The target was 30S ribosomal protein S8 from the DPANN group of archaea: MDTLANSLNSLKIAEKMKKKNTAIKPASKLLGAVLNIFKEEGYIQGFDAKPESNEYVVSLKGSINECGAIKPRFAVKKDAWERYELRYLPAREIGTLVVATSQGLMPHEKAKEKGLGGRLICFIY

The starting binder was a helical protein of 84 residues: SEEFRRRLAEFKRRKEEEGARMFDAAQDEYARKLAELKRRMAEEGGATEEEIEEEGERLFDEIFGRFFAEFSAVVERLKAELRQ

Modelled complex:
Amino acid sequence: MDTLANSLNSLKIAEKMKKKNTAIKPASKLLGAVLNIFKEEGYIQGFDAKPESNEYVVSLKGSINECGAIKPRFAVKKDAWERYELRYLPAREIGTLVVATSQGLMPHEKAKEKGLGGRLICFIY
Amino acid sequence: SEEFRRRLAEFKRRKEEEGARMFDAAQDEYARKLAELKRRMAEEGGATEEEIEEEGERLFDEIFGRFFAEFSAVVERLKAELRQ
């Protein structure tokens, strides 16, 4: 199976094994958008696409404690973020929920600032 | 300047309008295709709840992944127009 959940589990395992790099596939548009947020939020060093093998090569830096897809893709109203922070993140203001909004994929704190609701995609801390 | 401020406001308005339209379209497509997926799997029988959930996740990822790529391209085009 080539779901986001499988890809993030592979990423988590690679980090726990203290690898410096790992390849994850398939190089889907959603996975790429998620990885870009992980980079911007400081959880990975970066990533590069390898189109010939349909994969991303992620450069790890030991900053991931846990990550995973959120099932199901809950729809969250703009004033209901706290409930899901408490469910998926270890403490207030620690970690990131990645959310799909009308203004793109973004960290949940950014969605809160913009007054946007959306759908939960994954978590990382 | 006043002209730049006006152009920036128009950029933000168009970004908001396009984002809302494209996101709503993606949500409608997902809802429609998810309902069809569930109906088909119920008619065929033998599908587990886990299998249905996995296929629904793949459908979501495909549709919204496309939305993010397409919306990102729209935003880049609007940024280029703002710089003109």
């Amino acid at each position: 199976m080539d779901t986001l959940a499988n890809s993030l589990n592979s990423l988590k395992i690679a980090e726990k094994m203290k690898k410096k790099n790992t390849a994850i596939k398939p190089a889907s548009k959603l996975l790429g958008a998620v990885l870009n947020i992980f980079k911007e939020e400081g959880y990975i060093q970066g990533f590069d696409a390898k189109p010939e093998s349909n994969e991303y090569v992620v450069s790890l830096k030991g900053s991931i404690n846990e990550c995973g897809a959120i099932k199901p893709r809950f729809a969250v109203k703009k004033d209901a973020w706290e409930r899901y922070e408490l469910r998926y993140l270890p403490a207030r203001e620690i970690g990131t929920l990645v959310v799909a909004t009308s203004q793109g994929l973004m960290p949940h704190e950014k969605a809160k600032e913009k007054g946007l609701g959306g759908r939960l995609i994954c978590f990382i801390y | 300047s006043e002209e730049f401020r006006r152009r920036l406001a128009e950029f933000k308005r168009r970004k908001e309008e396009e984002g809302a339209r494209m996101f709503d379209a993606a949500q409608d497509e997902y809802a429609r295709k998810l309902a069809e997926l569930k109906r088909r799997m119920a008619e065929e029988g033998g599908a587990t709840e886990e299998e249905i959930e996995e296929e629904g996740e793949r459908l979501f990822d495909e549709i919204f992944g496309r939305f993010f790529a397409e919306f990102s391209a729209v935003v880049e085009r609007l940024k280029a127009e703002l710089r003109q």

The site on the target comprised helical residues (Leu4, Ala5, Lys29, Leu30, Ala33), strand residues (Ala69, Ala100, Leu105, Arg119, Ile121) and loop residues (Thr3, Lys71, Arg73, Thr101 to Gly104, Gly118). The binder faced it with its first two helices. All structures and binding outcomes described here were computed, and none was measured.

The first design carried K15I, in helix 1, where the binder's Lys15 lay near the like charge of target Lys114. Predicted binding suffered. The variant could not be placed reliably on the target, and the contacts did not explain why removing an apparent repulsion was unfavorable.

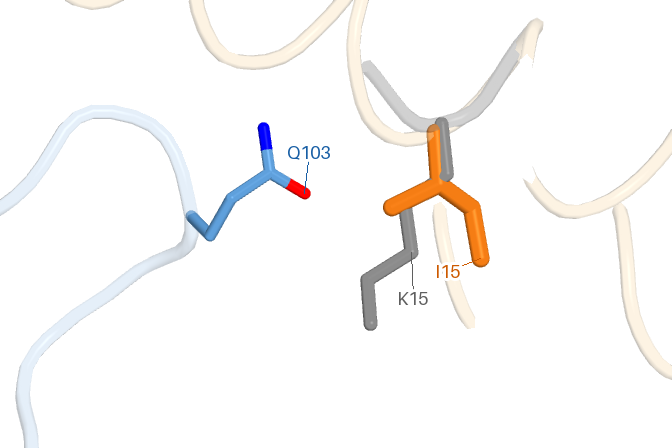
K15I overlaid on the starting pose near target Gln103, with the old side chain gray, the new one orange and target residues blue. Each close-up shows one of several predicted models, with close polar atoms joined by dashes; the text follows the consensus of the predictions, so the two can differ.

F60Q replaced a helix 2 ring that rested against target Arg73, Arg119 and Ile121. It weakened predicted binding, and no dependable pose emerged. A polar amide was probably a poor substitute for a flat ring against isoleucine and the aliphatic stems of two arginines.

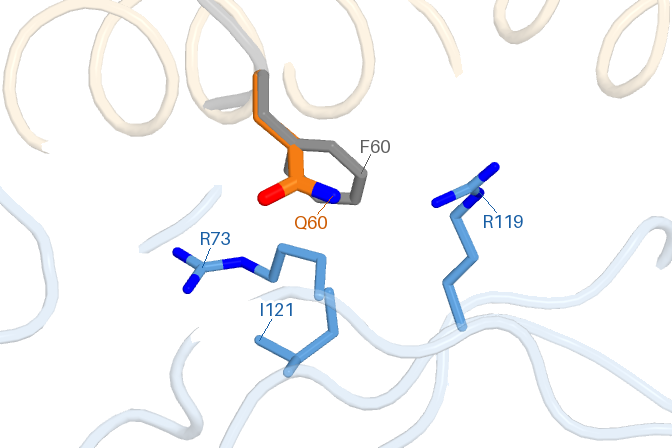
F60Q overlaid on the starting pose, with target Arg73, Arg119 and Ile121.

F60R put arginine in place of the same ring. Modelled binding worsened, and the complex was uncertain. Besides sacrificing the ring, the replacement would have brought positive charge between two target arginines.

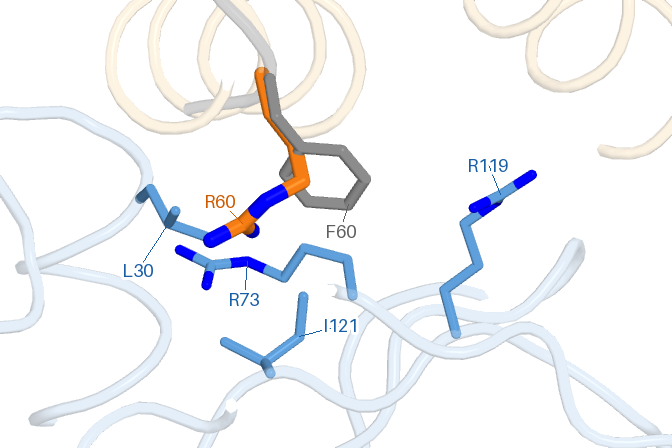
F60R overlaid on the starting pose, with target Leu30, Arg73, Arg119 and Ile121.

D61I/F67H altered two helix 2 residues: Asp61 contacted target Leu30 and formed a salt bridge with Arg73, while Phe67 grazed Thr101, Ser102 and Gly104. The pair was expected to compromise binding. No reliable pose was found; loss of the salt bridge was a plausible cause, although neither replacement was tested alone.

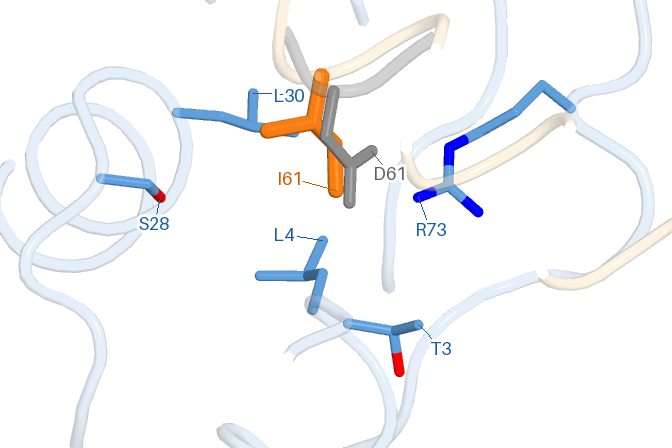
D61I overlaid on the starting pose, with target Thr3, Leu4, Leu30 and Arg73.

In F23L/E53W, the binder's Phe23 (helix 1) had lain against target Ala100, Thr101 and Ser102, and Glu53 (helix 2) had only brushed Lys71. Predicted binding declined, leaving the binder's placement unclear. Leucine may have covered the target loop less well, or tryptophan may have been too bulky.

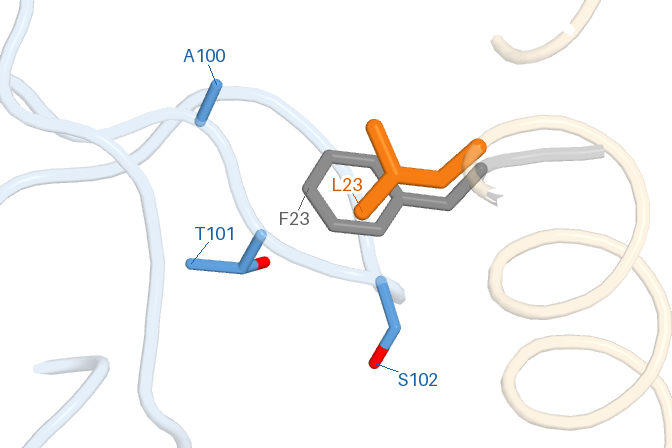
F23L with target Ala100, Thr101 and Ser102.

G19A added a methyl group in helix 1, where glycine made marginal contact with target Ser102 and Gln103. The replacement weakened modelled binding and gave no trustworthy pose. Such sparse contacts offered no clear explanation.

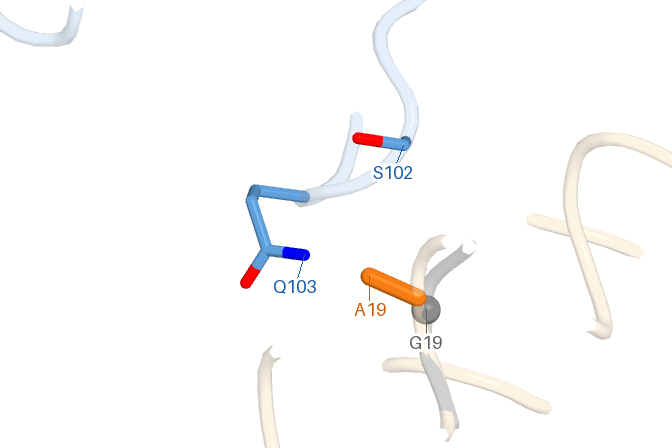
G19A overlaid on the starting pose, with target Ser102 and Gln103.

F23Y added a hydroxyl to the ring lying on target Ala100, Thr101 and Ser102. Predicted binding improved, and this design became the current lead. Tyr23 retained Thr101 and Ser102 but not Ala100. No new bond accounted for the gain, although a ring with a polar tip may have suited this polar loop.

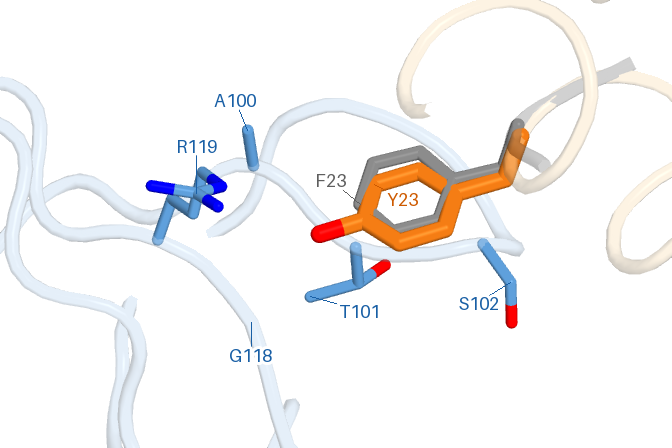
F23Y with target Ala100, Thr101, Ser102, Gly118 and Arg119.

F60Y made the same addition to the ring contacting target Arg73, Arg119 and Ile121. The change was expected to impair binding, and the pose was unresolved. With glutamine, arginine and tyrosine all disfavored, the position appeared to prefer a wholly nonpolar side chain.

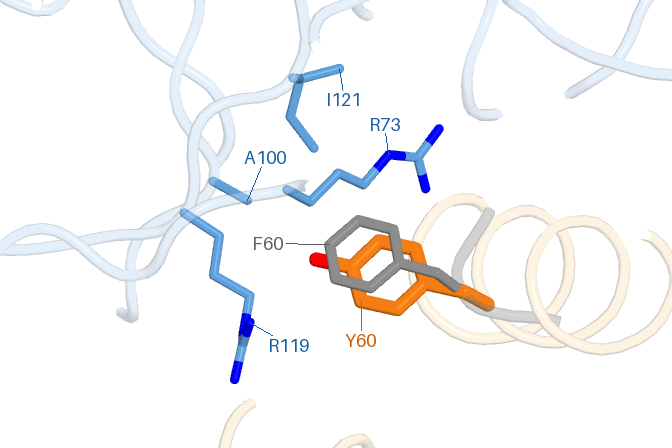
F60Y with target Arg73, Ala100, Arg119 and Ile121.

Y23F/Q27L/F71L changed Tyr23, which lay on target Thr101 and Ser102; Gln27 (helix 1), which hydrogen-bonded to Arg119; and Phe71 (helix 2), which leaned on Gln103. Predicted binding suffered, with no convincing arrangement of the chains. Reversing the favorable F23Y and removing a polar partner of Arg119 could both have contributed.

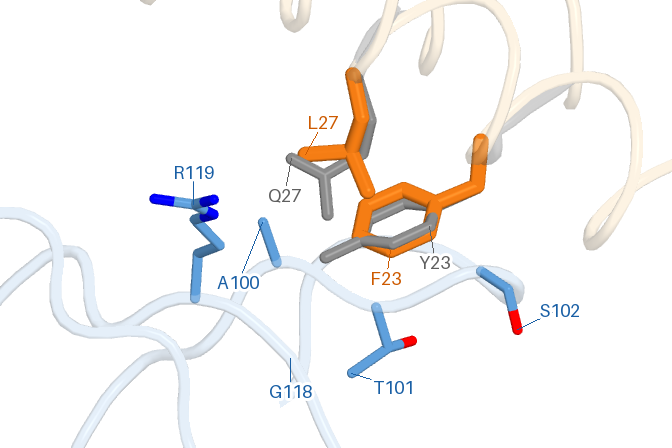
Y23F/Q27L with target Ala100, Thr101, Ser102, Gly118 and Arg119.

E57K/F68Y involved two helix 2 residues: Glu57, salt-bridged to target Lys71, and Phe68, seated against Leu30, Ala100, Gly104 and Leu105. The combination greatly weakened modelled binding and yielded no reliable complex. Charge reversal beside a lysine and a hydroxyl in a hydrophobic patch were both likely liabilities.

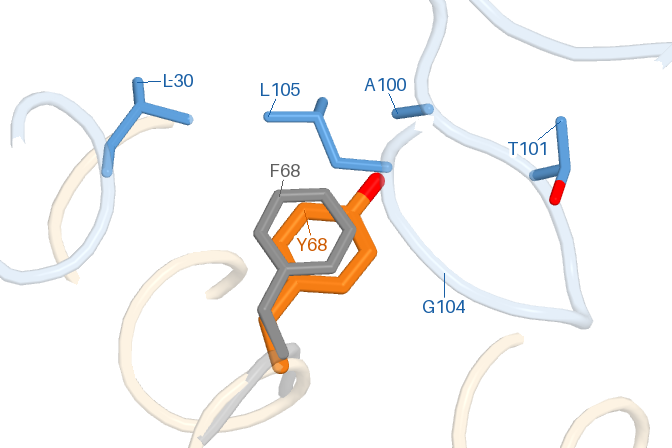
F68Y overlaid on the lead's pose, with target Leu30, Ala100, Gly104 and Leu105.

F68L placed a smaller aliphatic side chain against that same patch. Predicted binding improved, and the design became the current lead. Leu68 kept only target Gly104 and Leu105, and binder Lys15 no longer lay close to target Lys114. Leucine may have let the helices settle more comfortably than the rigid ring did.

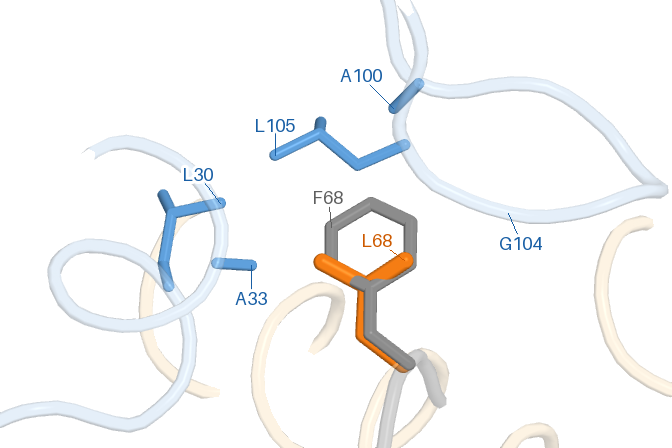
F68L with target Leu30, Ala33, Ala100, Gly104 and Leu105.

Q27D/F71L replaced the glutamine hydrogen-bonded to target Arg119 and the ring resting on Gln103. The pair was expected to enhance binding and was carried forward. Asp27 formed a salt bridge with Arg119, and Leu71 preserved the Gln103 contact. The binder's Tyr30 also came to rest on Arg119, and its Leu68 reached Leu30. The new charge pair was a likely contributor, though its effect was not isolated.

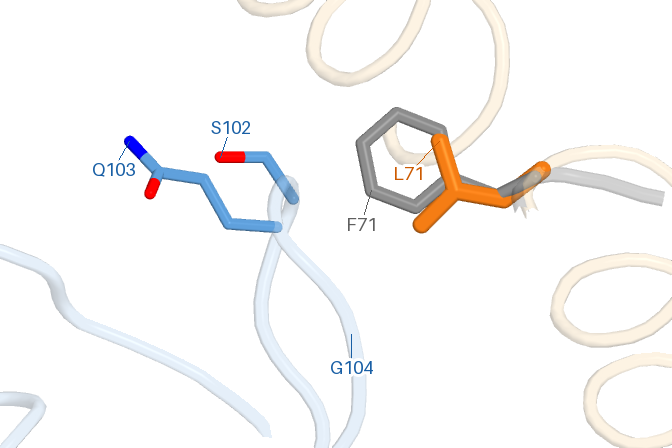
F71L with target Ser102, Gln103 and Gly104.

In G19A/L68M/A69S, Gly19 had skimmed target Ser102, Leu68 had contacted Leu30, Gly104 and Leu105, and Ala69 (helix 2) had touched Lys29. Predicted binding fell sharply. Ala19 still skimmed Ser102, Met68 exchanged Gly104 for Lys29 and Ala33, and Ser69 hydrogen-bonded to Lys29, while binder Glu53 lost contact with target Lys71. These shifts did not explain so large a decline, although G19A had already been unfavorable alone.

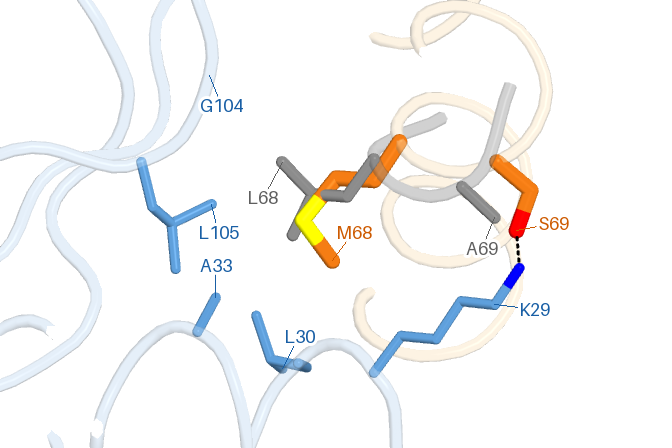
L68M/A69S with target Lys29, Leu30, Ala33, Gly104 and Leu105.

Y23D/E57Y/L68V altered three contacts of the current lead. By this stage, Tyr23 both covered target Thr101 and Ser102 and hydrogen-bonded to the Arg119 backbone, Glu57 paired with Arg73, and Leu68 met Leu30, Gly104 and Leu105. The replacements greatly weakened modelled binding, and the binder had no well-defined position. Losing a ring, a salt bridge and hydrophobic reach together was probably too costly.

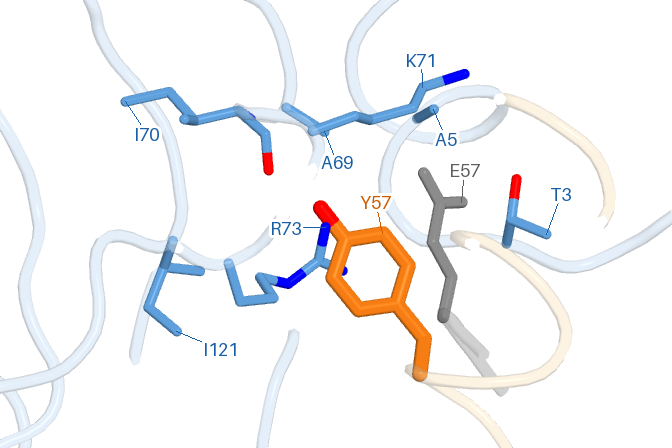
E57Y overlaid on the lead's pose, with target Thr3, Ala5, Lys71, Arg73 and Ile121.

D27L/F67M/L68F changed the aspartate paired with target Arg119, the ring now resting on Ser102, and the leucine against Leu30, Gly104 and Leu105. Predicted binding worsened markedly, without a credible pose. Leucine at position 27 could not pair with arginine, and L68F undid an earlier gain; either may have mattered, and the role of F67M remained unknown.

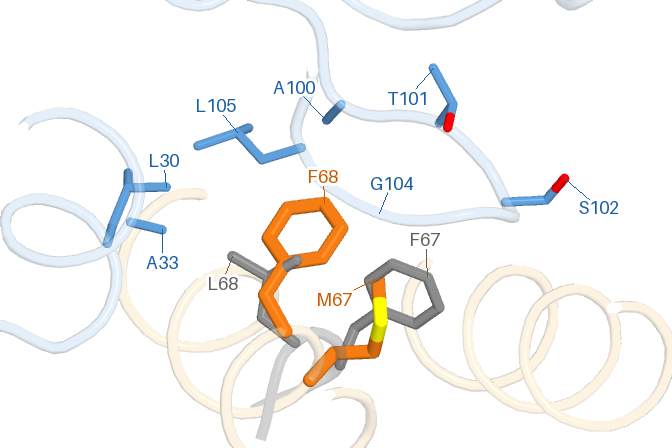
F67M/L68F with target Leu30, Ala100, Ser102, Gly104 and Leu105.

In F4W/A69T/S72E, only Ala69 had touched the target consistently, at Lys29; Phe4 (helix 1) and Ser72 (helix 2) had no lasting contact. The combination was expected to improve binding and became the current lead. Glu72 formed a salt bridge with Lys29, which Thr69 only grazed, and Trp4 remained outside the interface. The added charge pair was the most evident explanation, but the three replacements were not separated.

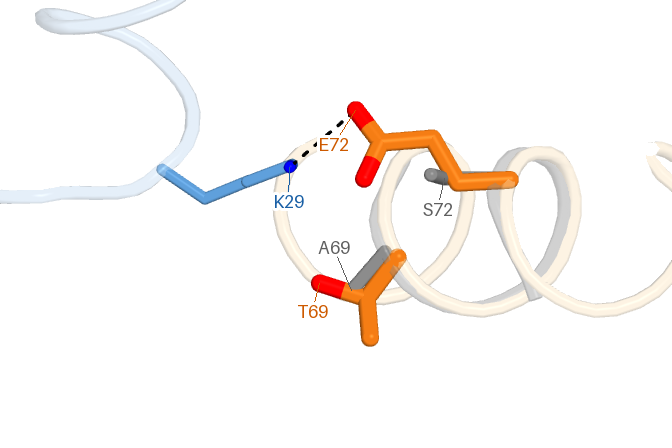
A69T/S72E with target Lys29.

This design, F4W/F23Y/Q27D/F68L/A69T/F71L/S72E relative to the start, was the best overall, with far better predicted binding and a confidently modelled interface. Its sequence was: SEEWRRRLAEFKRRKEEEGARMYDAADDEYARKLAELKRRMAEEGGATEEEIEEEGERLFDEIFGRFLTELEAVVERLKAELRQ

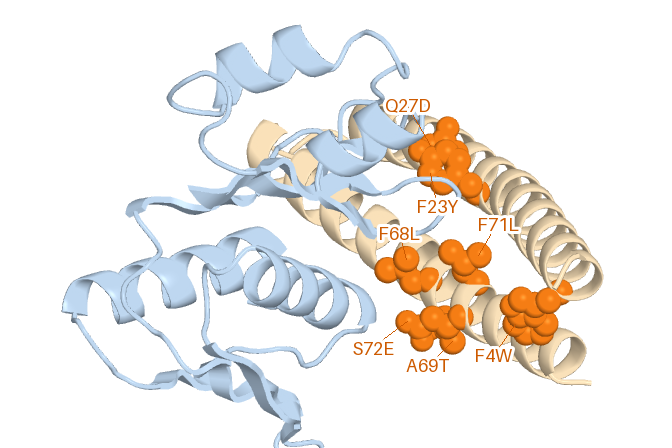
The final complex, with the target pale blue, the binder pale orange and side chains differing from the start as orange spheres.

Overall, the predictions favored a binder with hydrophobic packing flanked by acidic side chains matched to the target's basic residues. Binder Asp27 paired with target Arg119, Glu57 and Asp61 with Arg73, and Glu72 with Lys29. The packing came from Phe60 against target Leu30, Ile121 and both arginines, and from a medium-sized aliphatic residue, Leu68, against Lys29, Leu30, Gly104 and Leu105. A ring with a hydroxyl, Tyr23, suited target Thr101, Ser102 and the Arg119 backbone. Binder Tyr30, Phe64, Phe67 and Leu71 added contacts with target Arg119, Ala100, Ser102 and Gln103, respectively.

The predictions argued against polar or positive groups at binder position 60, a return to phenylalanine at 23 or 68, and the replacements G19A and K15I. Designs with leucine at 27, or without the acid at 57 or 61, were also disfavored, although each carried other changes as well.